User: The target is an NfeD-like C-terminal domain-containing protein from Pseudonocardiaceae. Its site combines a proline-rich loop, several strands and a helical stretch, and the binder is a nanobody.

Target sequence: MRAVDRSGAPDDPADPPVREPGRPRRTGAAEQATVHTMHADGSVTLLSDGGVLFDAGAAAVAEGGWRALRPGQRVTVLRRGRVVVAVVHPV

Starting nanobody: QVQLVESGGGLVQPGGRLRLSCAASGFTSKIHLTQWYRQSPGTERELVAAISGSGSYIDYGDSVKGRFTISRDNAKTTVYLEMNSLKPEDTATYYCSAITPIDEYWGRGTQVTVSS

A model of the two together, with the target as the first chain:
């Protein structure tokens, strides 16, 4: 059975050419995090589930459409390499 | 039906140009990042270019900086890769990838061949 939405199994996100095109799977670029501090410049400090603080820039926050983020709020973080490109609704 | 369809590949002489398109359809979640990757047989896949949904984040692979331009047309849900000054080393299958909060999607790829 082909997964339609919300693929449940994470897999190596760097290896798409040999697998079935158009088949969704859980993105390897996504991670869950908790808002630690939202800054006046629109950036945010986040807390990984492993307890590590990291920053996301204002553009990444804006990509998710947030008017404001509050400490304790759960978010999904999307990355390109080491760069956070979007902070979005949790999954 | 969610689809990513690449088009615009072909055979071109060194120094030529091509424009690749990645058309997205059927998505119910917002696409936050669209990427072009390429791969030649026997090599690892490499990033060519990436653009966020808003366009605020753009990145390029080192080997293509200054020659390739990524752009988007939100009215058509299409991302473009304009490739100029093509070299034999650019020969590869080019794949489009779309990333939503839940899922990652890949197209079938389009072949680009740069040869005299």

How should I read the trials?

Advisor: Every structure and binding outcome here comes from computational prediction, with nothing measured experimentally. Numbering is sequential along each chain, not by an antibody scheme. Each trial makes substitutions in the parent sequence, meaning the best nanobody so far.

User: The first trial changes tyrosine 57 to histidine and tyrosine 105 to isoleucine. Tyr57, in CDR2, rests on the target's Arg80, Val83 and Val85; Tyr105, in CDR3, on its Pro24. Tighter or looser binding?

Advisor: Looser, by prediction. Ile105 still meets Pro24, but His57 finds no steady contact, and the shifted nanobody loses backbone hydrogen bonds to target Arg25 and Thr27. Histidine may be too small and polar to cover the valines.

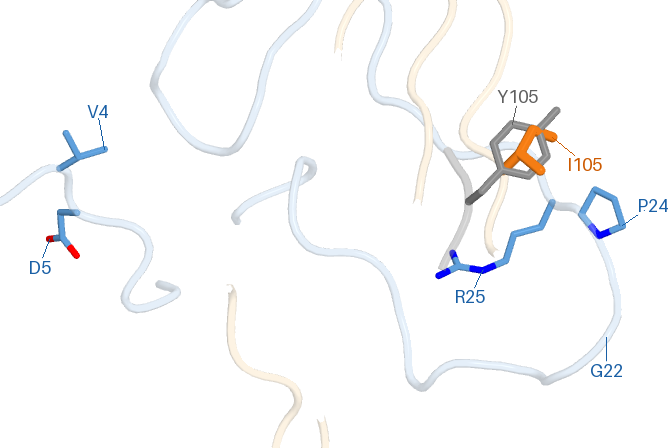
Tyrosine 105 to isoleucine, old side chain gray and new orange, with target residues including Pro24 and Arg25 in blue. Dashes in these pictures mark polar contacts in a single prediction; the text goes by what most predictions agree on, which may be fewer bonds.

User: Would serine 52 to asparagine with threonine 100 to serine disrupt binding? Ser52, in CDR2, grazes target Glu63; Thr100, in CDR3, grazes target Thr27 and Leu78.

Advisor: Yes, predicted binding weakens. Asn52 leans on Glu63 and Ser100 skims Leu78, but the pose moves, separating Tyr57 from target Arg80 and Ile102 from target Thr27 and Val91. The larger asparagine may nudge the nanobody out of place.

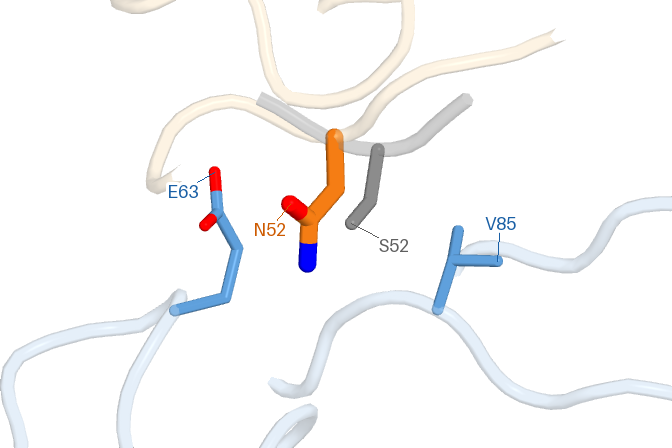
Serine 52 to asparagine, with target Glu63 and Val85.

User: Take threonine 100 to serine with aspartate 103 to leucine. Asp103, also in CDR3, lies against target Pro24. A stronger binder than the parent sequence, or a weaker one?

Advisor: A stronger one in the model, so both substitutions carry forward. Leu103 stays on Pro24, while Ser100 has no stable partner. In an adjusted pose, Lys30 forms a salt bridge with target Glu63 and Ile102 reaches target Arg26 and Ala30, though Pro101 leaves target Val88. Leucine probably suits proline's nonpolar ring better than a charge does.

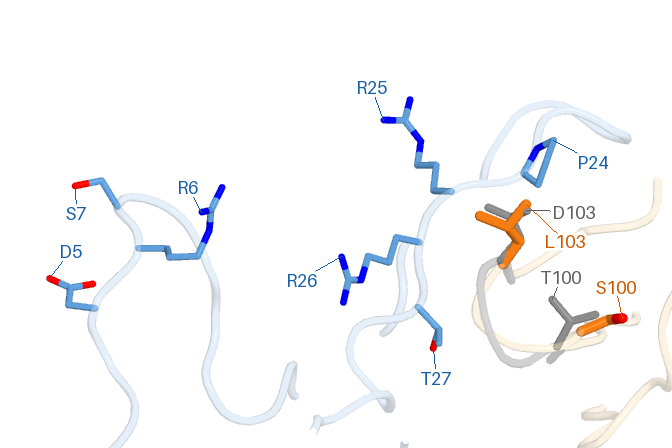
Aspartate 103 to leucine and threonine 100 to serine, with target Pro24 through Thr27.

User: In CDR2, Gly53 and Ser54 hydrogen-bond to target Glu63 through their backbones, Ser54 also through its hydroxyl. After glycine 53 to leucine and serine 54 to glycine, does binding go down?

Advisor: No, it is predicted to go up, and this becomes the parent sequence. Both backbone bonds persist, and the nanobody's Ser52, Gly55 and Ser56 now bond to Glu63 too, while its Lys30 and His32 give up their bonds there. Glycine at 54 may let the loop curl around the carboxylate.

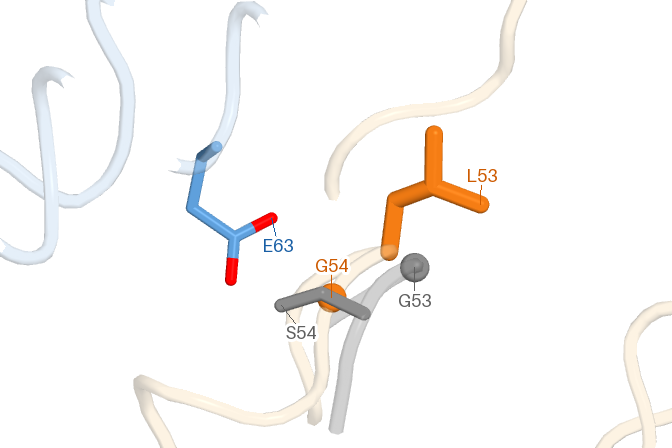
Glycine 53 to leucine and serine 54 to glycine, with target Glu63.

User: Quick check on leucine 33 to isoleucine with tyrosine 57 to glycine. Leu33, in CDR1, touches target Arg80, as Tyr57 does. Gain, loss or wash?

Advisor: A large predicted loss. Ile33 keeps Arg80 and adds target Val85, but Gly57 holds nothing, and the Gly55 and Ser56 backbones release target Glu63. Removing the ring likely leaves CDR2 unsupported.

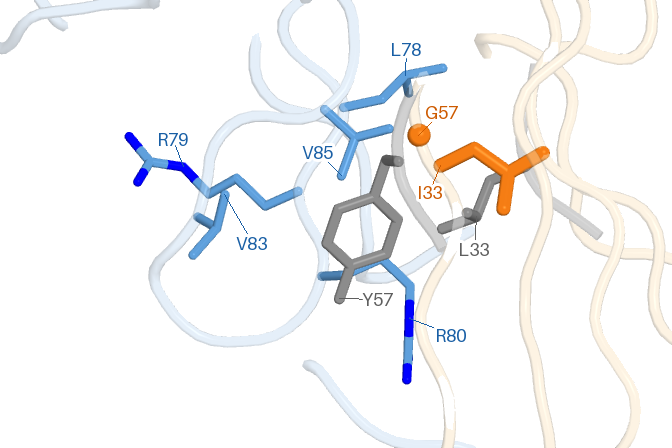
Leucine 33 to isoleucine and tyrosine 57 to glycine, with target Arg80, Val83 and Val85.

User: Tighter or looser after glycine 55 to aspartate and isoleucine 99 to threonine? Gly55's backbone bonds to target Glu63, and Ile99, in CDR3, sits against target Thr27.

Advisor: Much looser, as computed. Thr99 still touches Thr27, but Asp55 disengages and neighbouring Ser56 loses its backbone bond to Glu63. An aspartate could both repel the glutamate and strain the turn.

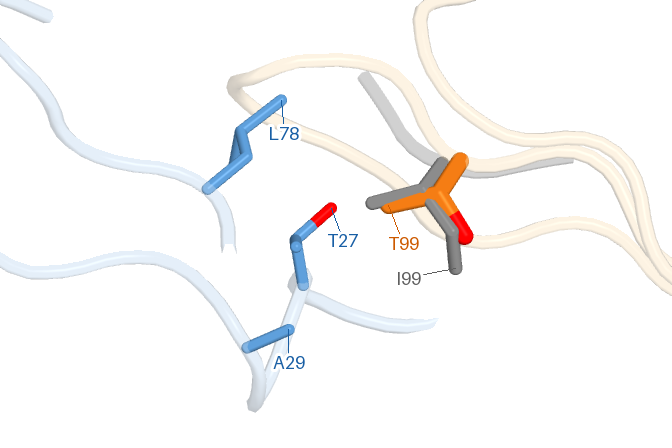
Isoleucine 99 to threonine, with target Thr27, Ala29 and Leu78.

User: Would leucine 53 to glycine with proline 101 to glycine disrupt binding? Leu53's backbone bonds to target Glu63; Pro101, in CDR3, contacts target Thr76 and Val88.

Advisor: Yes, modelled binding suffers. Gly53 keeps its bond, but Gly101 only brushes target Leu78, the pose changes, and Gly55 and Ser56 lose their bonds to target Glu63. The glycines may make both loops too flexible.

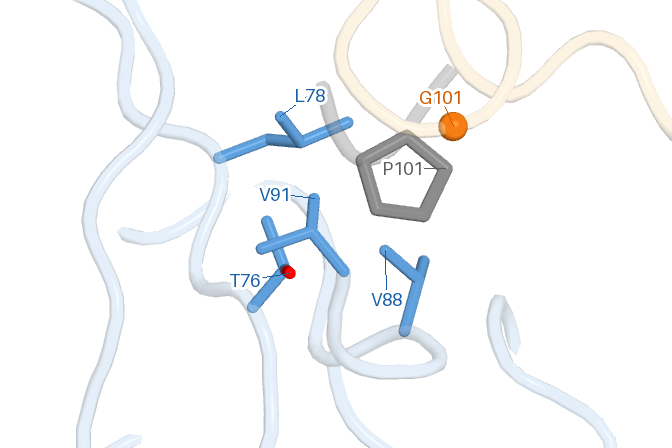
Proline 101 to glycine, with target Thr76, Leu78 and Val88.

User: What about proline 101 to isoleucine with leucine 103 to aspartate? Pro101 has those same partners, and Leu103 lies along target Pro24 and Arg25. Stronger or weaker?

Advisor: Weaker, the prediction says. The nanobody repositions, with Ile101 on target Thr76 and Val91, and Asp103 on Pro24 alone. That fits a preference for leucine at 103, though losing proline's rigidity could also contribute.

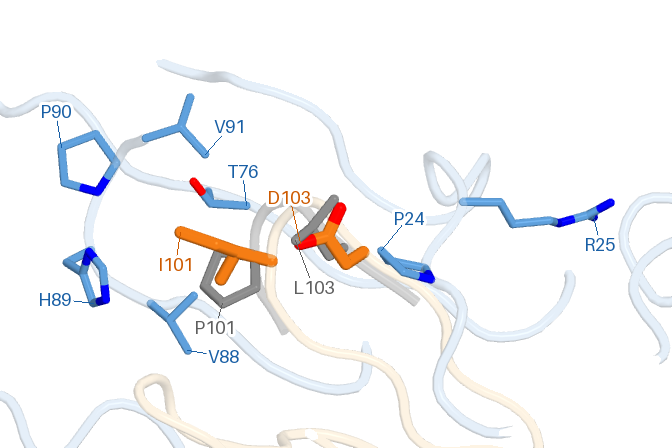
Proline 101 to isoleucine and leucine 103 to aspartate, with target Pro24, Arg25, Thr76 and Val91.

User: Does binding fall after tyrosine 57 to arginine and proline 101 to alanine? Tyr57 covers the target's Arg80, Val83 and Val85, and Pro101 its Thr76 and Val88.

Advisor: Yes, it is predicted to fall sharply. Arg57 keeps the valines but loses Arg80, perhaps through charge repulsion. The smaller Ala101 hardly reaches target Ala30, Leu78 and Val91.

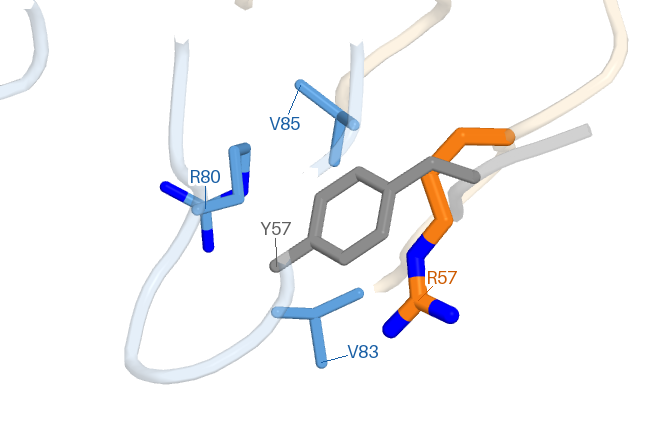
Tyrosine 57 to arginine, with target Arg80, Val83 and Val85.

User: Leucine 53 to glycine with glycine 54 to valine, where both backbones bond to target Glu63: gain, loss or wash?

Advisor: A heavy loss in the model. Those bonds survive and Val54 presses against Glu63, but Gly55 loses its bond, and Pro101 leaves target Thr76 and Val88. Branched valine may resist a turn that glycine adopts easily.

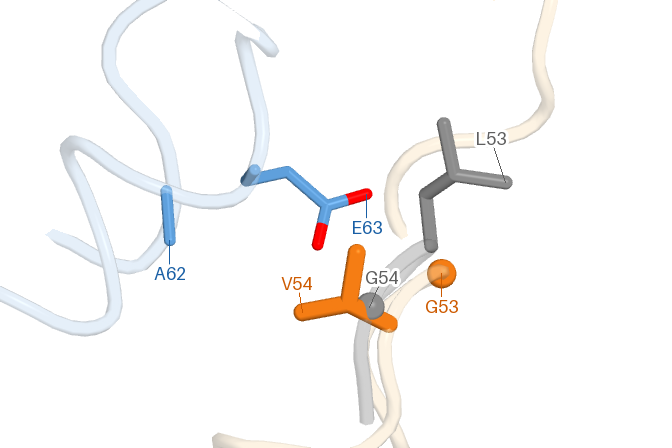
Leucine 53 to glycine and glycine 54 to valine, with target Ala62 and Glu63.

User: His32, in CDR1, rests on target Leu78 and Val88, and Ile99 on target Thr27. Tighter or looser after histidine 32 to isoleucine and isoleucine 99 to histidine?

Advisor: Far looser, by prediction. Ile32 keeps the same partners and His99 hydrogen-bonds to Thr27, yet Leu53 loses its bond to target Glu63 and Pro101 leaves target Thr76. A polar bond may not replace isoleucine's nonpolar fit, but the contacts don't fully explain the drop.

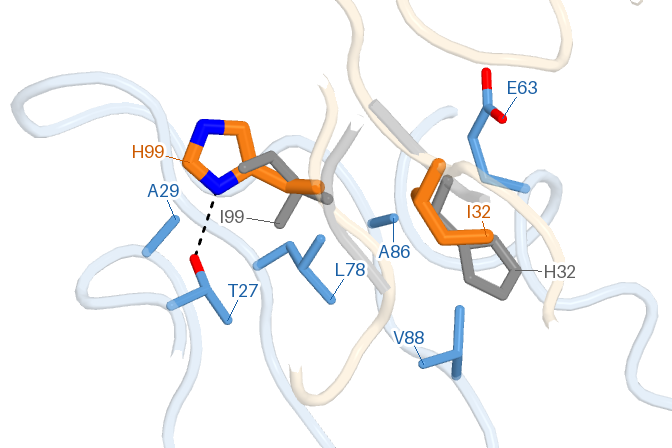
Histidine 32 to isoleucine and isoleucine 99 to histidine, with target Thr27, Leu78 and Val88.

User: Would serine 56 to alanine with leucine 103 to glycine disrupt binding? Ser56 holds target Glu63 by backbone and hydroxyl, and Leu103 covers target Pro24 and Arg25.

Advisor: Yes, severe disruption is predicted. Ala56 retains only the backbone bond, and Gly103 scarcely reaches either partner. The pose slips, and Leu53 and Gly55 lose their bonds to target Glu63. Both the hydroxyl and leucine's bulk probably help anchor the loops.

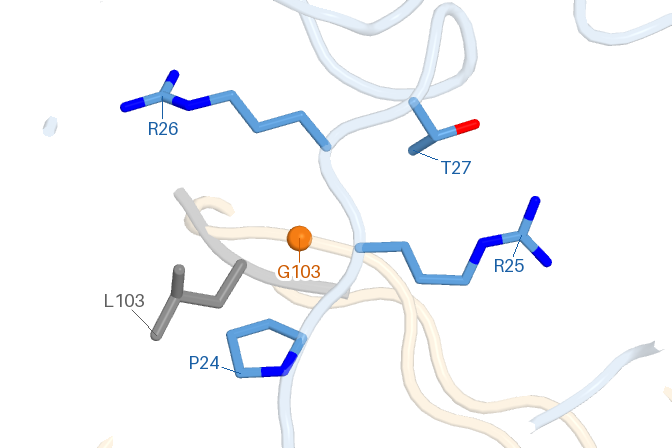
Leucine 103 to glycine, with target Pro24 and Arg25.

User: Consider glycine 54 to aspartate with isoleucine 99 to tyrosine. Gly54 bonds to the target's Glu63 and Ile99 touches its Thr27. A stronger binder or a weaker one?

Advisor: A much weaker one, as computed. The model cannot place this nanobody reliably, so there are no contacts to interpret. Repulsion from Glu63 and crowding by tyrosine are only guesses.

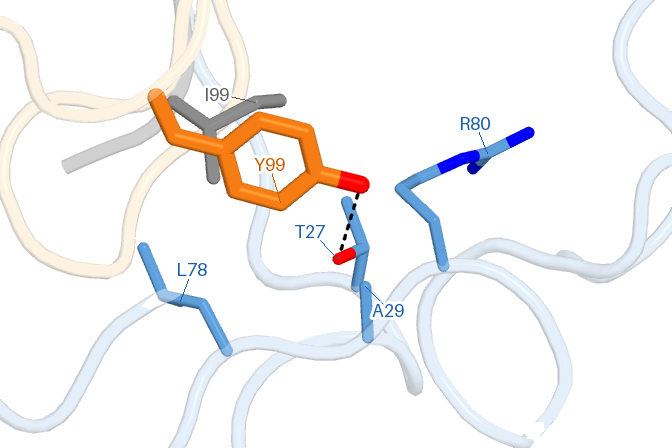
Isoleucine 99 to tyrosine, with target Thr27, Ala29 and Leu78.

User: After tyrosine 57 to isoleucine and leucine 103 to asparagine, does binding drop? Tyr57 lies on the target's Arg80, Val83 and Val85, and Leu103 on its Pro24 and Arg25.

Advisor: Yes, steeply in the prediction. The pose shifts, putting Ile57 against target Ala59, Ala60 and Val85. Asn103 keeps Pro24 and adds a backbone bond to target Thr27, but Gly55 and Ser56 let go of target Glu63. Being hydrophobic seems insufficient at 57 without tyrosine's broad ring.

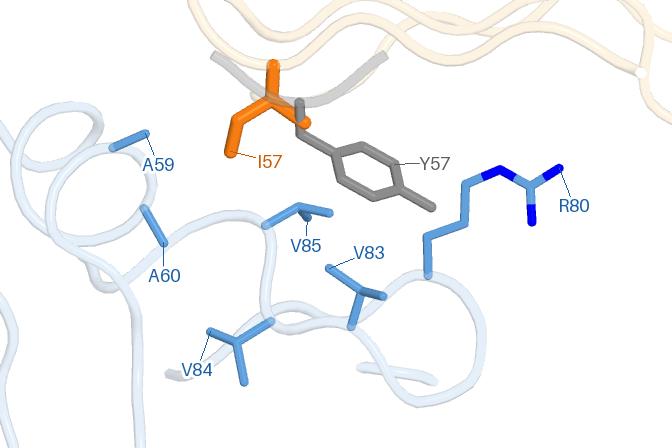
Tyrosine 57 to isoleucine, with target Ala59, Ala60, Arg80 and Val85.

User: Quick check on leucine 53 to isoleucine with isoleucine 102 to tyrosine. Leu53 bonds to target Glu63; Ile102 pairs backbones with target Thr27 and touches target Val91. Gain, loss or wash?

Advisor: A large computed loss. Tyr102 preserves both contacts, but Ile53 only grazes Glu63, and Pro101 comes off target Thr76 and Val88. Branching near the backbone may distort CDR2, or the bulky tyrosine may displace its neighbour.

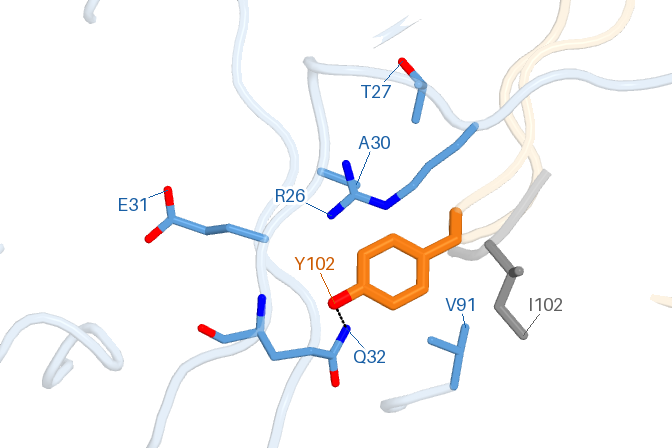
Isoleucine 102 to tyrosine, with target Thr27, Ala30 and Val91.

User: Tighter or looser after histidine 32 to phenylalanine and isoleucine 102 to proline? His32 meets the target's Leu78 and Val88, and Ile102 its Thr27 and Val91.

Advisor: Tighter, by prediction, and both substitutions are kept. Phe32 lies against target Val88 and His89, while Pro102 retains the Thr27 backbone bond and Val91 contact. Ile99 gains target Leu78, Glu104 hydrogen-bonds to target Thr27, and Pro101 trades target Val88 for Ala30. Phenylalanine may suit this largely nonpolar patch and proline may stiffen CDR3, but their effects cannot be separated.

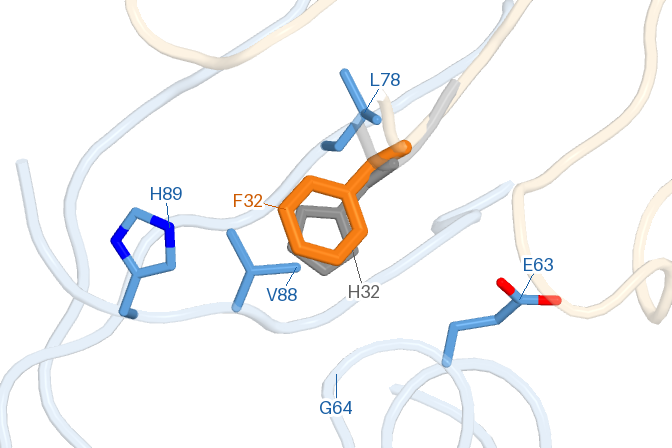
Histidine 32 to phenylalanine, with target Leu78, Val88 and His89.

User: Which design is best overall?

Advisor: That one, which is predicted to bind far better than the starting nanobody. It carries Phe32, Leu53, Gly54, Ser100, Pro102 and Leu103.

Final sequence: QVQLVESGGGLVQPGGRLRLSCAASGFTSKIFLTQWYRQSPGTERELVAAISLGGSYIDYGDSVKGRFTISRDNAKTTVYLEMNSLKPEDTATYYCSAISPPLEYWGRGTQVTVSS

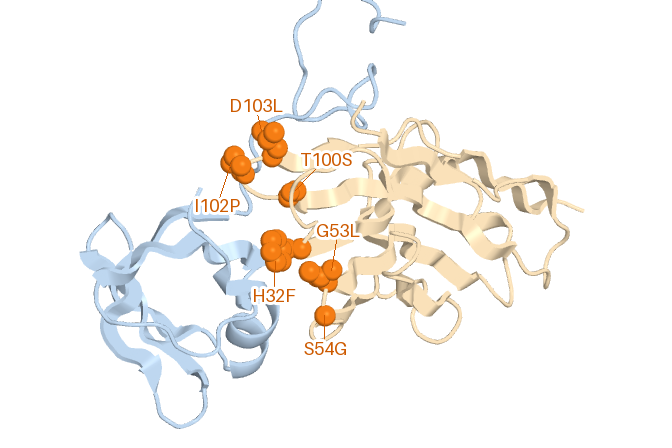
The final complex, target pale blue and nanobody pale orange, with side chains that differ from the start as orange spheres.

User: What does this target want from a binder?

Advisor: The predictions favor a CDR2 that surrounds target Glu63 with hydrogen bonds, using serines at 52 and 56, leucine at 53 and glycines at 54 and 55. They also favor tyrosine at 57 over the target's Arg80, Val83 and Val85, with the nanobody's Leu33, Gln35 and Leu47 also meeting that arginine, and Phe32 on target Val88 and His89.

In CDR3, they favor backbone pairing with target Arg25 and Thr27, supported by nonpolar side chains: isoleucine at 99, prolines at 101 and 102, and leucine at 103 against target Pro24.

They argue against acidic residues or beta-branching in the CDR2 turn, replacing Tyr57, polar residues at 99 or 103, and glycine at 101 or 103. Because the substitutions come in pairs, each single-position preference remains an inference.